The binder covers a surface of the DUF7660 domain-containing protein from Ornithobacterium rhinotracheale where helices meet neighbouring loops and the end of the chain shown. Acidic side chains lie here among tyrosines and aliphatic residues. All structures and outcomes below are computed predictions, with no measured affinities behind them.

Target sequence: MKTDNIYEFAKKVTSKQDFIQFLTFLIDDYKNKNDWVNDTIDLFLDGMMGYIQDSLTDEISWKNLTEIFLAAKVYE

Starting antibody Fv: VH: EVQLVESGGGLVKPGGSLRLSCAASGYSLDKRHVHWVRQAPGKGLEWIGYIFALLGSAHYNEKFKTRFTISVDKAKNSAYLQMNSLRAEDTAVYYCTRALGYTSAFGYWGQGTLVTVSS VL: DIQMTQSPSSLSASVGDRVTITCRASEDISDWLAWYQQKPGKVPKLLIYDADSLQTGVPSRFSGTGSGTDYTLTISSLQPEDVATYFCQQGYSLPYTFGQGTKLEIK

Predicted structure:
């Protein structure tokens, strides 16, 4: 499956298989894009923590996990 | 420097609609939640909800969920509060806000915009 | 929803007095507590975050204490410019909620 917009794909994630495909796209996004603000593992984890603290995260779903990972790219 | 500027307030009749704007500068809305908070005259503060522009995801205080919609225009770095079916009790100053760091405490406030709902 | 109850609703004090304002949460909020000052005709201003951390530019006569469900804002020596309404706010869970406010006046 091919996507030019990882954010549009993320809206459709509901299953384990969707999330695995999302991770494939996220890996390519990291390798090929210049819009990563949090581009080291420590910055990414810090952004992840900040987003979770600011959001409603009472339950974990494949969709919520996708949103956390996308936010972690840029959340400051 | 981070700045938030609200606009679009005014007088509206009960049952009417109004859209408020929050123009952000000094940072990208893609990087942080932006919140709406209101204050009725002489009263306390009430959290309405937030939007995270990157994902286009909004969350609402249940009290407002059916009548108010938060949206964003990334190109203008602006958030909006669409208010429908307005009532007299919706008369308030409306603020957009942003948290200080990861504290869940609102360190950045706009000047507010007054909405008056009156016959 | 977590209810925030402030005490007192209003008070009058003299310049130089020690003033305390309390805030009680309906459940444990783990120090996710902020205090705001709102002077007449002005927007709210953050004073204290994380229960006891002083925001940059806030005078050191302001301090916060407390834990669990019970929190206190203290003004060690009241000044004329401290006339305002003070609000607490929990940031522990959504919806974020505010106390009803405490109006502080000078005698």
């Amino acid at each position: 499956m091919k996507t030019d917009n990882i954010y549009e794909f993320a809206k459709k994630v509901t299953s384990k298989q969707d999330f695995i495909q999302f991770l494939t796209f996220l890996i390519d996004d990291y390798k090929n894009k210049n819009d990563w603000v949090n581009d080291t593992i420590d910055l990414f984890l810090d952004g992840m923590m900040g987003y979770i603290q600011d959001s409603l995260t009472d339950e974990i779903s494949w969709k919520n996990l996708t949103e956390i990972f996308l936010a972690a790219k840029v959340y400051e | 420097e981070v700045q938030l500027v609200e606009s679009g307030g005014g007088l509206v009749k009960p049952g009417g609609s109004l859209r408020l704007s929050c123009a952000a500068s000094g940072y990208s809305l893609d990087k942080r939640h932006v919140h709406w908070v209101r204050q009725a005259p002489g009263k306390g503060l009430e959290w309405i909800g937030y939007i995270f522009a990157l994902l286009g995801s909004a969350h609402y205080n249940e009290k407002f969920k059916t009548r108010f919609t938060i949206s964003v225009d990334k190109a203008k770095n602006s958030a909006y509060l669409q208010m429908n079916s307005l009532r007299a009790e919706d008369t308030a100053v409306y603020y957009c806000t942003r948290a200080l760091g990861y504290t869940s405490a609102f360190g950045y406030w706009g000047q507010g915009t007054l909405v008056t709902v009156s016959s | 929803d977590i209810q925030m109850t402030q005490s007192p609703s209003s008070l009058s004090a003299s310049v130089g007095d020690r003033v305390t304002i309390t805030c009680r949460a309906s459940e444990d909020i783990s120090d996710w507590l902020a205090w705001y000052q709102q002077k007449p005709g002005k927007v709210p201003k953050l004073l204290i975050y994380d229960a006891d951390s002083l925001q940059t530019g806030v005078p050191s006569r302001f301090s916060g204490t407390g834990s669990g469900t019970d929190y206190t804002l203290t003004i060690s020596s009241l000044q004329p410019e401290d006339v305002a309404t003070y609000f607490c706010q929990q940031g522990y869970s959504l919806p974020y909620t505010f106390g009803q406010g405490t109006k502080l006046e000078i005698k």

The prefixes H: and L: mark the binder's heavy and light chains, and unprefixed residues belong to the target. Numbering is sequential along each chain.

## Candidate 1

L:L94Y has a positive predicted effect. The leucine in CDR-L3 rests only against L56, whereas tyrosine spans D54, S55 and L56 and hydrogen-bonds to the D54 backbone. Its longer reach and polar tip probably suit this stretch, and the candidate becomes the best design so far.

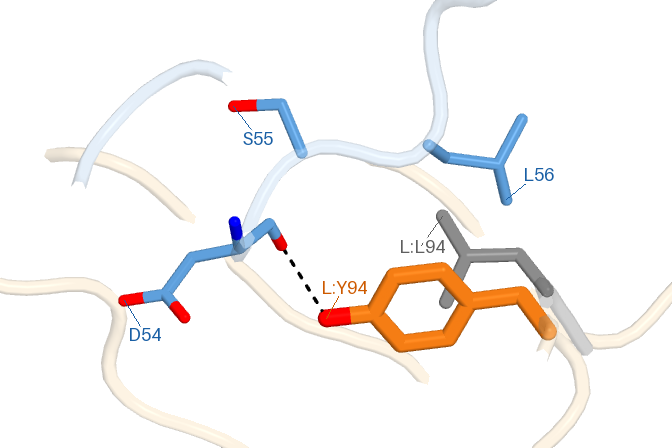
L:L94Y beside D54, S55 and L56, with the old side chain gray, the new one orange and target residues blue. In every panel, a dashed line is a polar contact in that particular model; only those that persist from model to model count as bonds in the text.

## Candidate 2

H:Y50R gives a far poorer predicted binder. The CDR-H2 tyrosine lies against S55 and L56 and hydrogen-bonds to the L56 backbone. With arginine, no reliable complex emerges, suggesting that a flexible, charged chain cannot replace this ring.

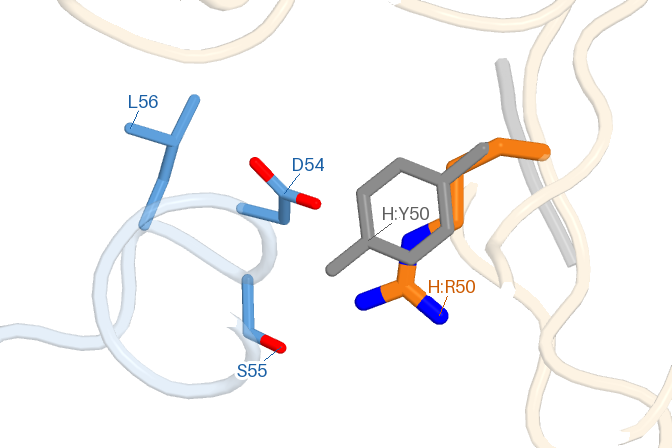
H:Y50R beside D54, S55 and L56.

## Candidate 3

The predicted effect of H:L54R + H:L55Y + H:Y102D + H:T103I is strongly negative. The CDR-H2 leucines cover Y7, Y51, E67, L70 and V74, while H:Y102 in CDR-H3 meets D46, M49, G50, Y75 and E76. The variant cannot be placed with confidence. Aspartate near D46 and E76 may be repelled, but no change is isolated.

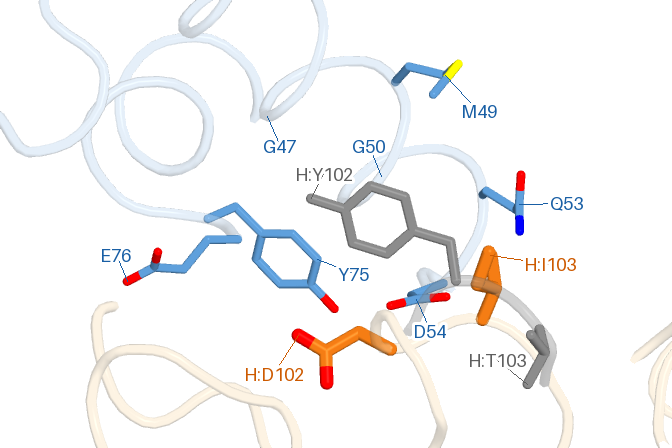
H:Y102D + H:T103I on the earlier design's pose, near M49, Q53, Y75 and E76.

## Candidate 4

With H:H33N, the design is a much poorer predicted binder. The CDR-H1 histidine sits against Y51, D54 and Y75, hydrogen-bonding to S55, Y75 and the D54 backbone. The new binding mode is uncertain, but asparagine may be too small and polar beside the target's tyrosines.

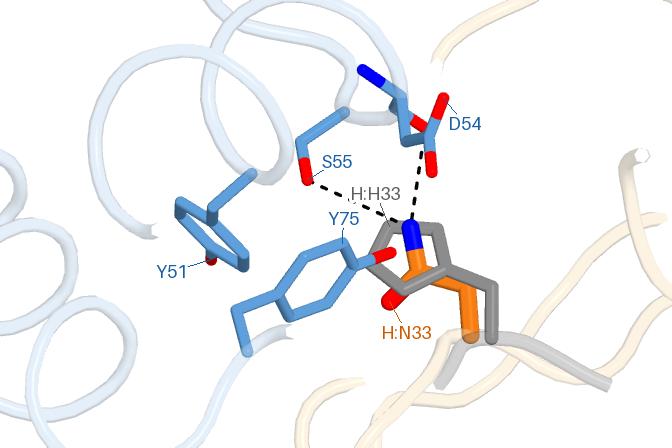
H:H33N among Y51, D54, S55 and Y75.

## Candidate 5

L:Y94R has a negative predicted effect. Arginine retains contact with L56 but gives up D54 and S55, including the backbone hydrogen bond. A new hydrogen bond from H:Y102 to D46 apparently does not compensate.

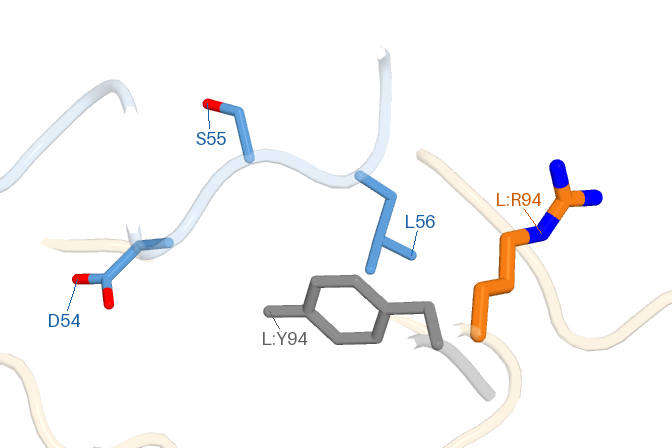
L:Y94R beside D54, S55 and L56.

## Candidate 6

H:Y50I + H:F52L + H:T103P makes a far poorer predicted binder, with no dependable pose. It removes the ring beside S55 and L56 and the ring against Y51, A71 and Y75, while proline replaces a threonine that only grazes Q53. Lost aromatic surface or a constrained CDR-H3 could be responsible.

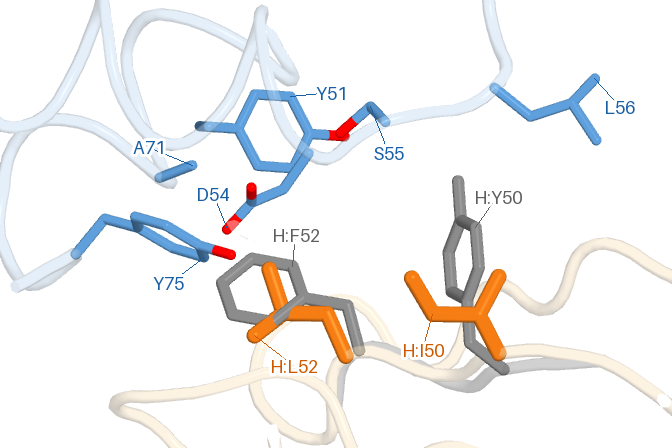
H:Y50I + H:F52L on the earlier design's pose, near Y51, S55, L56, A71 and Y75.

## Candidate 7

For H:H33R + H:Y102N + L:Y94R, the predicted effect is strongly negative, and the new contacts are uncertain. L:Y94R is already unfavourable alone. Arginine may also crowd the histidine's site by Y75, and asparagine probably cannot cover the tyrosine's patch from D46 to E76.

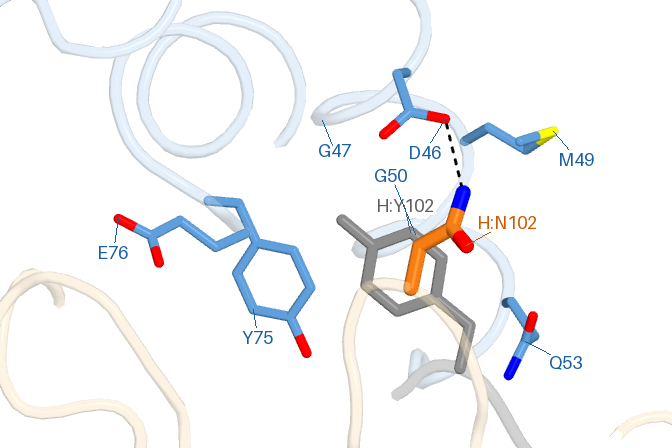
H:Y102N near D46, M49, G50, Y75 and E76.

## Candidate 8

H:D30F + H:L55A + H:Y102L is a much poorer predicted binder and has no reliable placement. H:D30 only brushes V74, but the other changes shrink side chains that cover L70 and M49, respectively. Lost packing is a plausible cause, though the contributions cannot be separated.

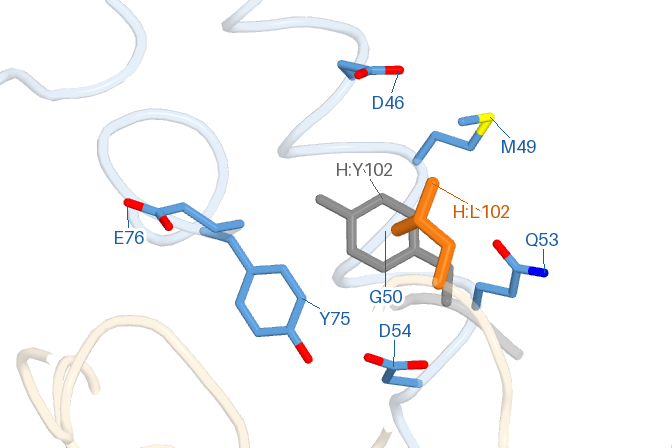
H:Y102L near D46, M49, G50, Y75 and E76.

## Candidate 9

Together, H:H33L + H:L54A + H:L55E + L:Y94H have a large negative predicted effect. All replace interface residues, and the resulting pose is uncertain. Alanine may uncover Y7 and V74, and glutamate would bring negative charge beside E67, but no single change can be blamed.

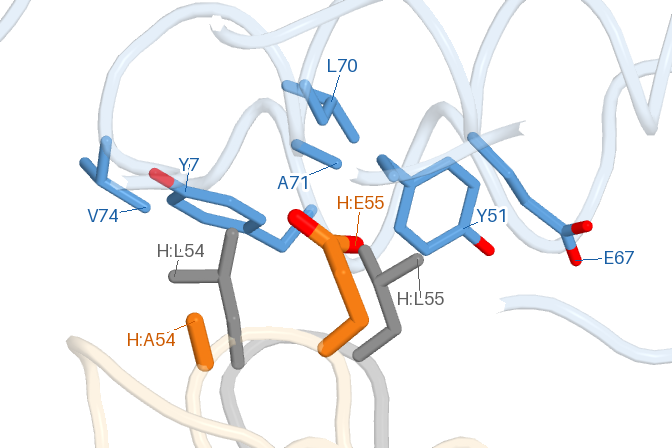
H:L54A + H:L55E on the earlier design's pose, near Y7, E67, L70 and V74.

## Candidate 10

H:H33N + H:Y102R + L:Y94L yields a far poorer predicted binder without a trustworthy pose. It repeats the unfavourable asparagine near Y75 and removes the tyrosine that reaches the D54 backbone. Those losses obscure whether arginine could serve in place of H:Y102 beside D46 and E76.

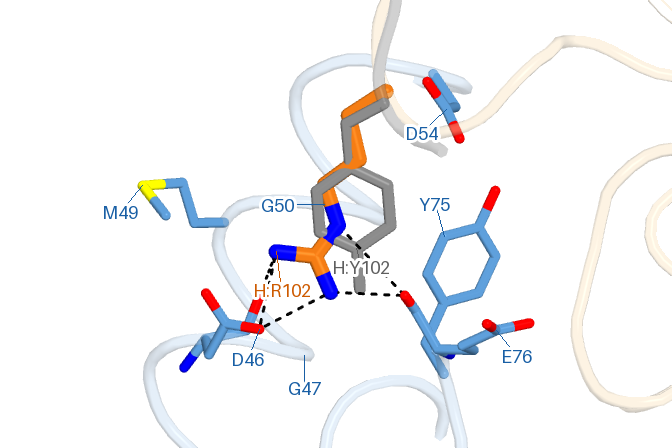
H:Y102R near D46, M49, Y75 and E76.

## Candidate 11

For H:H33L alone, the predicted effect is positive. Leucine stays against D54 and Y75 without the histidine's hydrogen bonds, and both it and H:L55 lose Y51, while H:Y102 gains a hydrogen bond to D46. Given the asparagine result, nonpolar bulk seems to matter more here than hydrogen bonding. The change joins L:L94Y in the best design so far.

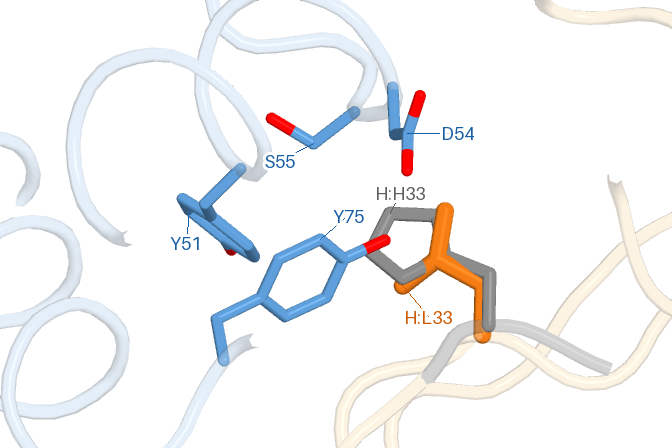
H:H33L among Y51, D54, S55 and Y75.

## Candidate 12

H:K31R + H:L54F + H:A99Y + L:Y96R produces a better predicted binder. H:R31 keeps the salt bridge to E76, adds a backbone hydrogen bond with it and reaches V37. H:F54 covers Y7 and V74 as leucine does, H:Y99 meets D54 where alanine has no steady contact, and L:R96 remains peripheral. The added packing may explain the gain, and all four changes are kept.

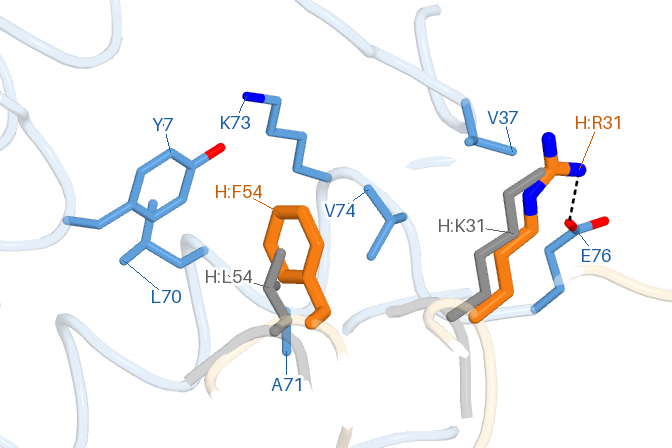
H:K31R + H:L54F near Y7, V37, V74 and E76.

## Candidate 13

The predicted effect of H:Y99W is negative. Tryptophan stays against D54 and adds a hydrogen bond, but the H:R32 salt bridge to D54 disappears, and H:Y102 loses its D46 hydrogen bond and Y75 contact. The larger ring probably disturbs its neighbours.

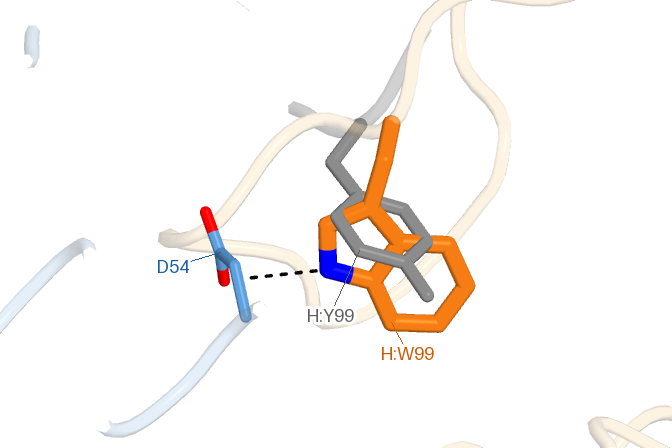
H:Y99W beside D54.

## Candidate 14

H:Y50H + H:Y99K is a far poorer predicted binder. Histidine only skims D54 and L56, losing the tyrosine's packing and backbone hydrogen bond. Lysine forms a salt bridge with D54, but H:R32 switches from D54 to E76, and H:Y102 loses G50 and Y75. The new charge pairs apparently cannot offset these losses.

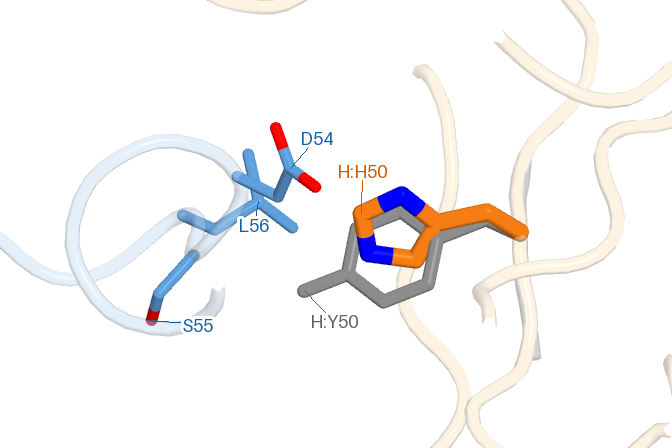
H:Y50H beside D54, S55 and L56.

## Candidate 15

H:D30L + H:F54Y + H:L55M + H:Y99N has a negative predicted effect. H:Y54 adds hydrogen bonds to Y7, D35 and K73, H:M55 reaches Y51, and H:L30 stays marginal. However, H:N99 scarcely reaches D54, and L:Y94 no longer packs against it. Looser coverage of D54 may outweigh the added bonds.

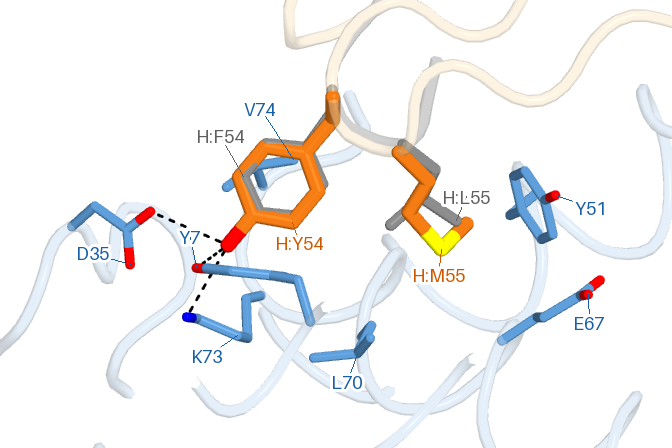
H:F54Y + H:L55M near Y7, D35, Y51, E67 and K73.

## Candidate 16

With H:D30N + H:V34T + H:S57T, the design is a better predicted binder, and the changes carry forward. These positions touch the target lightly or not at all, before and after, so their own contacts do not explain the result. The benefit may be indirect, since H:R31 gains hydrogen bonds to N38 and the V74 backbone.

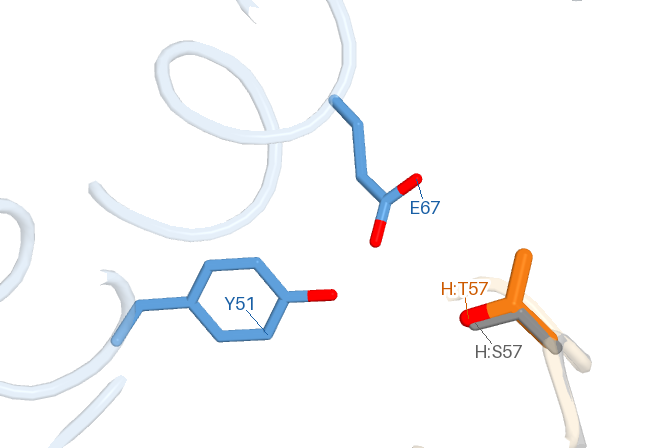
H:S57T near Y51 and E67.

## Candidate 17

H:G101R + H:S104V has a positive predicted effect, and both changes are kept. Where glycine only grazes D54, arginine forms a salt bridge with D46, lies against E76 and hydrogen-bonds to its backbone. Valine firms up the serine's faint contact with Q53. These gains seem to outweigh lost packing of H:Y50 with L56 and of H:Y102 with G50 and Y75.

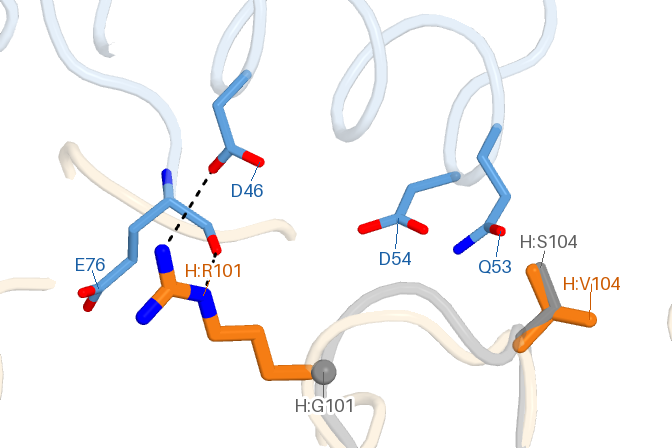
H:G101R + H:S104V near D46, Q53, D54 and E76.

## What the target asks of a binder

Candidate 17 is the best design overall, a far better predicted binder than the start, with a confidently modelled interface.

Final sequence: VH: EVQLVESGGGLVKPGGSLRLSCAASGYSLNRRLTHWVRQAPGKGLEWIGYIFAFLGTAHYNEKFKTRFTISVDKAKNSAYLQMNSLRAEDTAVYYCTRYLRYTVAFGYWGQGTLVTVSS VL: DIQMTQSPSSLSASVGDRVTITCRASEDISDWLAWYQQKPGKVPKLLIYDADSLQTGVPSRFSGTGSGTDYTLTISSLQPEDVATYFCQQGYSYPRTFGQGTKLEIK

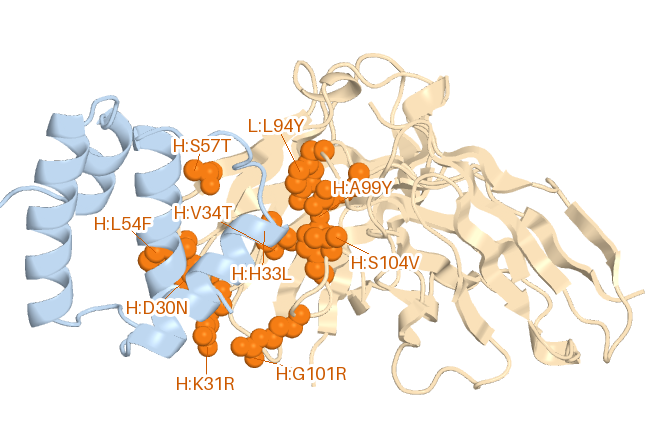
The final complex, with the target pale blue, the binder pale orange and side chains that differ from the start as orange spheres.

The predictions favour arginines facing the target's acids: H:R31 at E76, H:R32 at D54 and H:R101 at D46. They also favour nonpolar side chains over Y7, Y51, L70, A71, V74 and Y75, supplied by H:L33, H:F52, H:F54 and H:L55. Along D54 to L56, H:Y50 and L:Y94 combine ring packing with hydrogen bonds to the target backbone. H:Y99 covers D54, H:Y102 covers D46 and M49, and H:V104 and L:W32 meet Q53. Among the retained changes, only L:L94Y and H:H33L show their benefit alone, and the rest are supported as groups.

The predictions disfavour arginine in place of H:Y50 or L:Y94, asparagine in place of H:L33, and tryptophan in place of H:Y99. Every combination that replaces H:Y102 or H:L55 also fares worse, although neither position is tested alone. An extra hydrogen bond or salt bridge does not by itself make a better predicted binder, particularly when existing contacts around D54 are lost.